The target is pectinesterase inhibitor 8 from rice (Oryza sativa subsp. japonica). The site is a mostly helical surface with an adjoining loop, and the binder is a 69-residue miniprotein.

Target sequence: TPETACRAAAEEDRRVDYEFCVSRLSHHHDSPDADTWGLAKVAADVGVCIAGDAAYDAKAKLQAAKAGGEREALERCAELYDRMGSAFAAAYDDINRREYAAGKEKAGEAASLARRCDGAFADAGVAPSPLERQTAESVKIAIVCTAITNLVK

Starting binder: QVTMKERYPAYAYVRQYIRGNAPDRFDELAEILAAAIVDPSRFDELYRALSEVFGEDKARELVERLKNA

Structure prediction before any mutation:
Amino acid sequence: TPETACRAAAEEDRRVDYEFCVSRLSHHHDSPDADTWGLAKVAADVGVCIAGDAAYDAKAKLQAAKAGGEREALERCAELYDRMGSAFAAAYDDINRREYAAGKEKAGEAASLARRCDGAFADAGVAPSPLERQTAESVKIAIVCTAITNLVK
Amino acid sequence: QVTMKERYPAYAYVRQYIRGNAPDRFDELAEILAAAIVDPSRFDELYRALSEVFGEDKARELVERLKNA
Repeated sequence: TPETACRAAAEEDRRVDYEFCVSRLSHHHDSPDADTWGLAKVAADVGVCIAGDAAYDAKAKLQAAKAGGEREALERCAELYDRMGSAFAAAYDDINRREYAAGKEKAGEAASLARRCDGAFADAGVAPSPLERQTAESVKIAIVCTAITNLVK
Repeated sequence: QVTMKERYPAYAYVRQYIRGNAPDRFDELAEILAAAIVDPSRFDELYRALSEVFGEDKARELVERLKNA
């Protein structure tokens, strides 16, 4: 179950946010019937969804942004989140075909892309980032995907 | 067969279209979309759900993007 997998993941990887893990995996349509392998795929799929929502949020904020550093950071983040979605999609594919090392590499890439968005705002002197929640969720699900993949026998 | 990565641009477009144009139905439609992207036998279900909200012409356009990814 999501609870069991998230518990085991959190016990093995201190970076895992247990409550976030249970919440995001429990609402996925595949989770009721998924084994550990299935839940790792669910985590990657949730990552794709988070990336799409984050890209949408960045683009919506961009429409209202004045020229300047914040606008440039928003443009950068829209691009980074789109690339992040592609990385999570690739992680899904890798895990689906049992290529776990490759899948975890793609989840790590996704987290790196998300963190670069926060970096773009920091470089622009904008704090807190207007996309701070979106980046935090992206990093959290990437960690969940990696940790659950590590549990697959 | 078509991978999740190959479908990602079309999937992202359709998901964002739903969010922008029918936010009150987004949770429901996004779930159906997510199910269809990993199980092509569910494209007919997705088509019917999108047709109910956006009409048949738009629903056909959106589903064809996913099929032709």

All structures and binding outcomes here are predictions, unsupported by any measurement.

Binder helix 1 lies across a nonpolar patch of the target (Val48, Ala89, Tyr92) and nearby acidic groups (Asp53, Asp82, Asp93), while helix 2 reaches target His29. Mutations always refer to the binder. Each design is made from, and compared with, the best so far, called the baseline, and its mutations are dropped unless stated otherwise.

## Design 1

R19L with E31N ranks far lower. Binder Arg19 forms salt bridges from helix 1 to target Asp53 and Asp57, whereas leucine keeps only the packing against target Tyr56. Binder Asn31 still contacts target His29, so the lost charge pairing is the likelier cause.

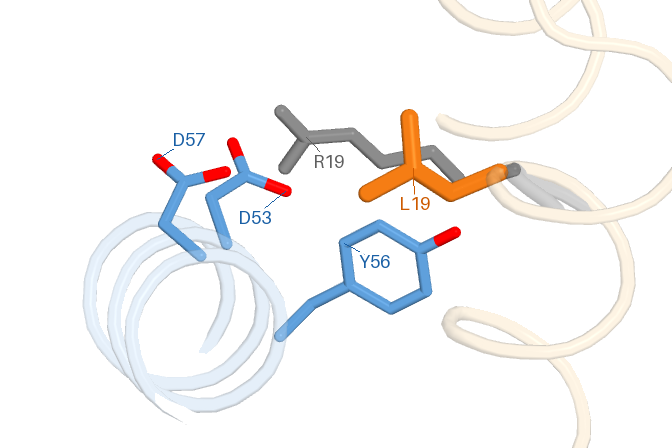
R19L beside target Asp53, Tyr56 and Asp57, with the old side chain gray, the new one orange and target residues blue. In every panel, a dashed line is a polar contact in that particular model; some don't hold up in repeat predictions, and the text doesn't count them.

## Design 2

The combination Q16N, G20H and E31D underperforms in silico. Shortening binder residue 16 removes a hydrogen bond to the target Gly52 backbone, and shortening residue 31 nearly ends contact with target His29. New packing of binder His20 against target Tyr56 apparently does not compensate.

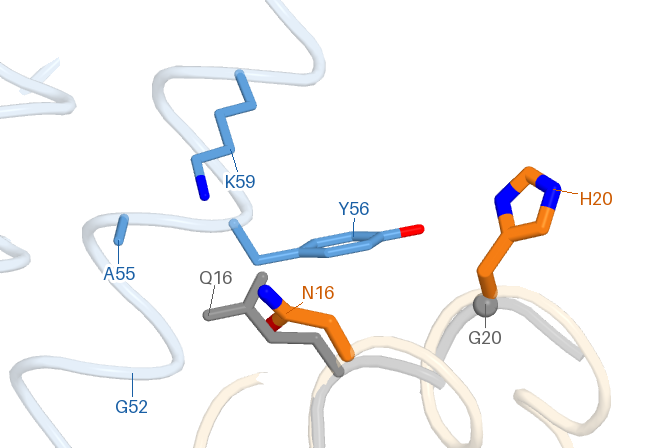
Q16N and G20H near target Gly52, Tyr56 and Lys59.

## Design 3

With K5H, A35N and V38W, predicted binding is reduced. Binder His5 and Asn35 add hydrogen bonds to target Ser86 and His29, respectively, and the tryptophan rests on target Tyr92 as valine does. These contacts do not explain the decline.

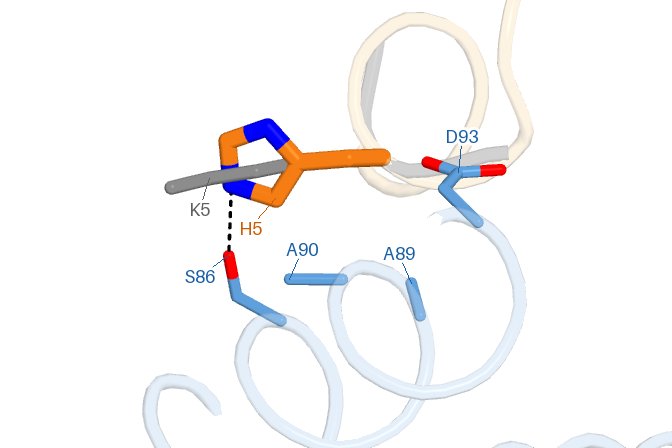
K5H with target Ser86, Ala89, Ala90 and Asp93.

## Design 4

Pairing Y8A with Y11L is computed to be unfavorable. Binder Tyr8 covers target Val48, Gly85 and Ser86 and hydrogen-bonds to target Asp82. Alanine gives up nearly all of this, probably leaving the surface poorly filled. Binder residue 11 also shifts from target Val48 to Cys49 and may share the cost.

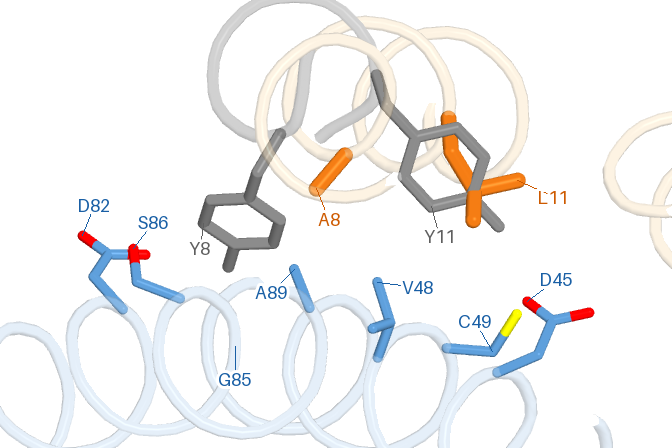
Y8A and Y11L facing target Val48, Cys49, Asp82 and Ser86.

## Design 5

M4F with K5A outperforms the baseline in silico and replaces it. At the start of helix 1, binder Phe4 keeps the methionine's contacts with target Ala89 and Tyr92 and adds target Val48, suggesting that a ring fills this nonpolar patch better. Binder Ala5 retains the backbone hydrogen bond to target Asp93, which needs no long side chain, and binder Thr3 gains a bond to the same aspartate. Neither mutation is tested alone.

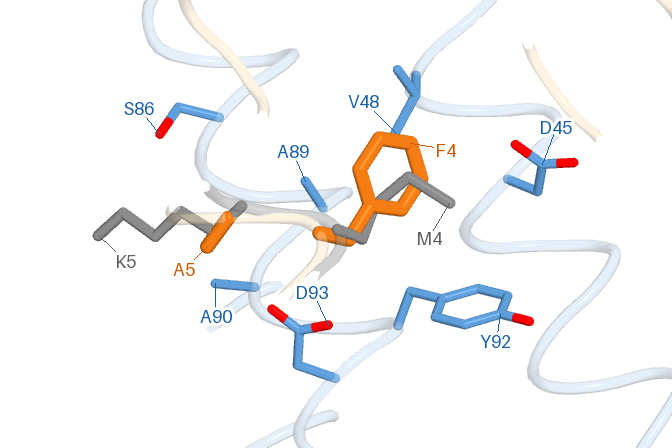
M4F and K5A among target Val48, Ala89, Tyr92 and Asp93.

## Design 6

Together, Y11M, Q16N and R19Q rank worse. Methionine preserves contact with target Val48, but asparagine only grazes target Tyr56, and neutral glutamine cannot form the salt bridge to target Asp53. As in design 1, losing the charge at binder position 19 is a plausible cause.

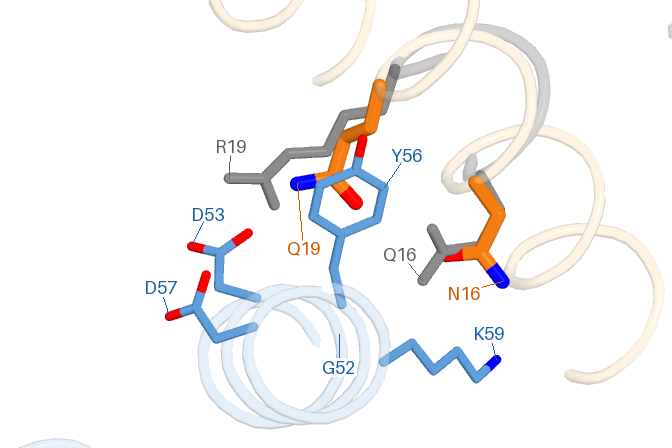
R19Q and Q16N near target Asp53, Tyr56 and Lys59.

## Design 7

Introducing Q16D, E61D and A69P improves predicted binding, and all three are carried forward. Binder residue 16 trades packing against target Tyr56 for a salt bridge to target Lys59. The other two positions make no persistent target contact, so the new charge pair is the most likely contributor.

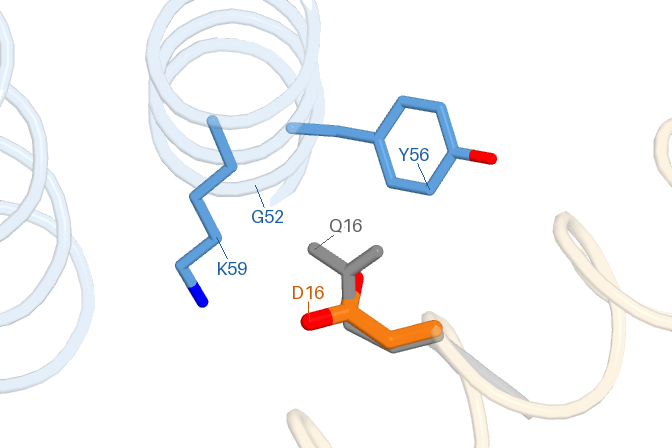
Q16D with target Gly52, Tyr56 and Lys59.

## Design 8

The set I32K, V38L and L62F ranks slightly higher and becomes the baseline. On helix 2, binder Leu38 lies against target Tyr92 as valine does, while binder residues 32 and 62 have no stable target partner. The longer leucine may fit more closely, but the contacts leave this small gain unexplained.

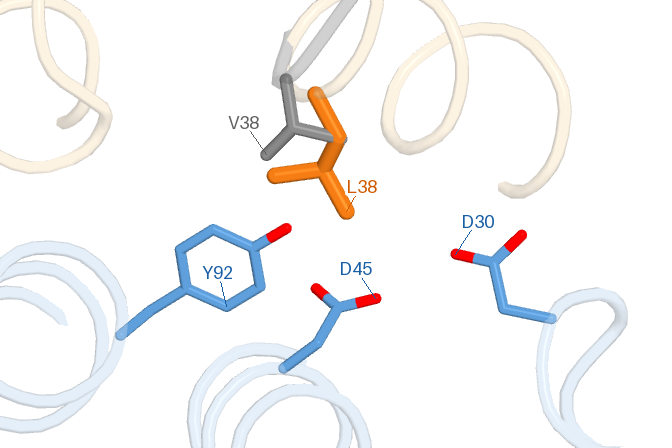
V38L beside target Asp30, Asp45 and Tyr92.

## Design 9

Y8K plus Y11L ranks lower. Lysine gains a salt bridge to target Asp82 and a hydrogen bond to target Ser86, yet both mutated residues lose their packing against target Val48. Polar gains may not repay uncovering that nonpolar side chain, though Y11L, shared with design 4, could itself explain both results.

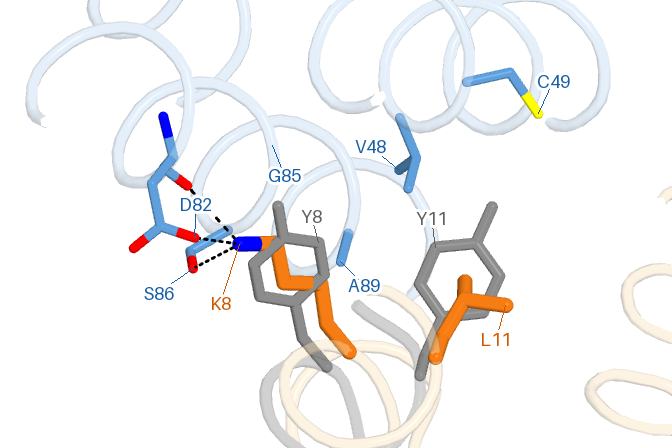
Y8K and Y11L with target Val48, Asp82 and Ser86.

## Design 10

After Y8L, A12Y and A35N, predicted binding is essentially unchanged. Binder Leu8 covers less of the target than tyrosine, but binder Tyr12, one turn along, packs against target Val48 and Gly52 and hydrogen-bonds to their backbones. This may offset both the smaller leucine and a lost salt bridge to target Lys59. Binder Asn35 only brushes the target loop.

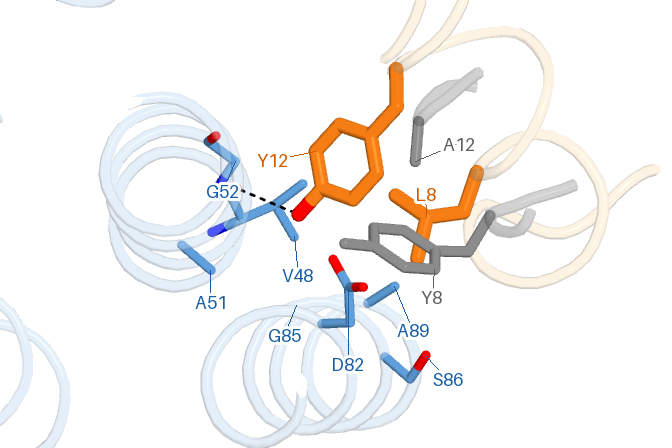
Y8L and A12Y near target Val48, Gly52, Ser86 and Ala89.

## Design 11

A5V, Y11I and F26H are jointly computed to be strongly unfavorable. Valine adds contact with target Ala89 and histidine hydrogen-bonds to target Asp53, while binder residue 11 loses target Val48. The contacts alone do not account for so large a drop. Two new β-branched residues, which generally suit helices poorly, might destabilize helix 1.

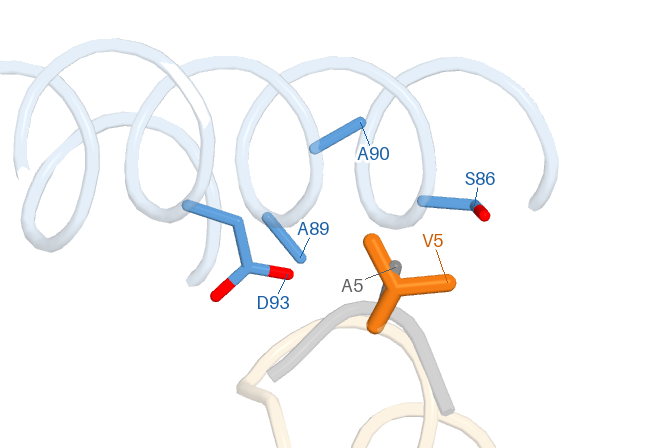
A5V beside target Ala89, Ala90 and Asp93.

## Design 12

The design carrying F4Y, R15L and R19L ranks far worse. Binder Tyr4 keeps the ring's contacts and adds a hydrogen bond to target Asp45, but the leucines remove both salt bridges to target Asp53. Leaving that carboxylate without its positive partners probably dominates.

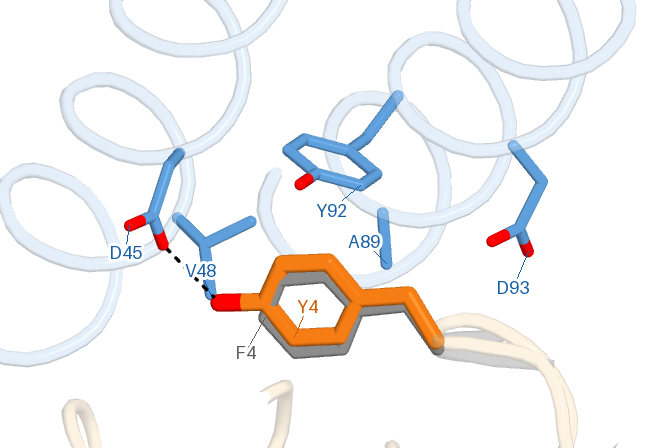
F4Y with target Asp45, Val48, Ala89 and Tyr92.

## Design 13

With A5Y and L38N, predicted binding is greatly reduced. In the baseline, binder Ala5 sits against target Ala90 and binder Leu38 against target Tyr92. The mutant cannot be placed reliably on the target, so crowding by tyrosine and lost nonpolar packing with asparagine remain conjectures.

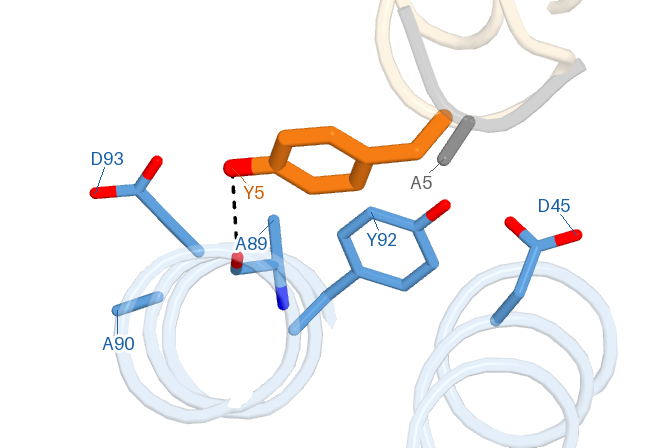
A5Y, with the old binder overlaid on the new pose, near target Ala90, Tyr92 and Asp93.

## Design 14

Y8F, V53A and A59G leave the ranking about level. Phenylalanine covers much the same surface as tyrosine without hydrogen-bonding to the target Asp82 backbone, suggesting that the ring matters more than its hydroxyl. Binder residues 53 and 59, in helices 3 and 4, make no lasting target contact.

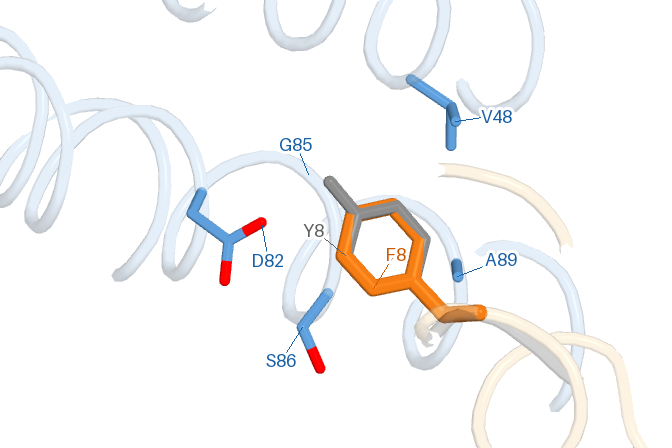
Y8F facing target Val48, Asp82, Gly85 and Ser86.

## Design 15

A34S with V53A is computed to be favorable, and both are kept. On helix 2, binder Ser34 offers a hydroxyl that hydrogen-bonds to target Asp45, where alanine has no stable contact, and binder Leu38 now touches that aspartate too. V53A also appears in the neutral design 14, so the serine is the probable source of the gain.

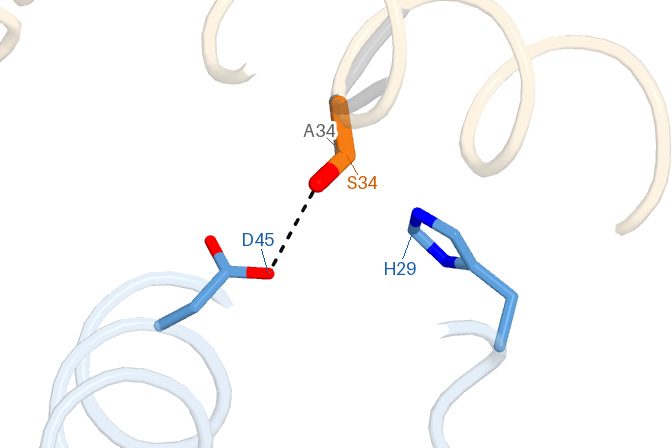
A34S near target His29 and Asp45.

## Design 16

Y11V with L38H ranks about the same as the baseline. Binder residue 11 loses target Val48, while binder His38 hydrogen-bonds to target Asp45 and Tyr92 and still packs against the latter. The effects may cancel, or both may be small.

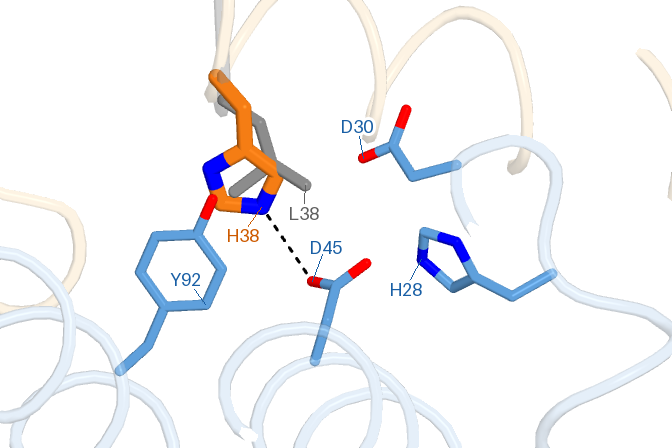
L38H with target His28, Asp30, Asp45 and Tyr92.

## Overall result

Design 15 is the best and ranks far higher in silico than the starting binder. It carries M4F, K5A, Q16D, I32K, A34S, V38L, V53A, E61D, L62F and A69P.

Final binder: QVTFAERYPAYAYVRDYIRGNAPDRFDELAEKLSAAILDPSRFDELYRALSEAFGEDKARDFVERLKNP

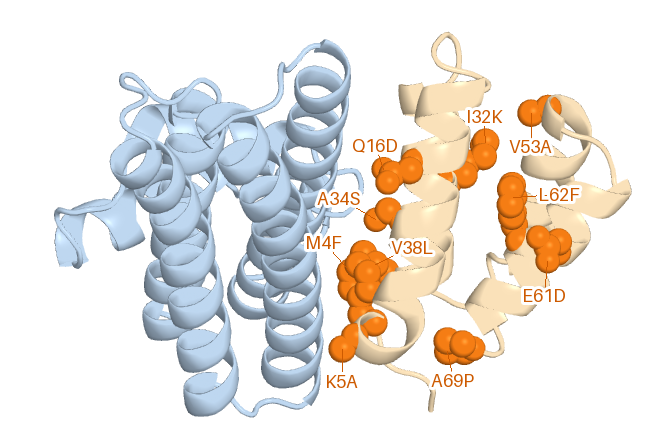
The final complex, with the target pale blue, the binder pale orange and side chains that differ from the start as orange spheres.

The predictions favor a binder whose helix 1 combines nonpolar packing with matched charges. Phenylalanine suits binder position 4, against target Val48, Ala89 and Tyr92, and tyrosine or phenylalanine suits position 8. Alanine suffices at binder position 5, whose backbone bonds to target Asp93. Arginines at binder positions 15 and 19 pair with target Asp53, and aspartate at 16 with target Lys59. On helix 2, the models favor serine at 34 toward target Asp45 and leucine, or possibly histidine, at 38 against target Tyr92.

The predictions disfavor designs that neutralize binder Arg19, strip both positions 8 and 11 of their rings, or combine a bulky residue 5 with asparagine at 38. Binder Tyr11 is prudent to keep, since no design replacing it ranks higher, and extra hydrogen bonds do not by themselves ensure better predicted binding. Because every design changes several residues, these preferences remain inferences.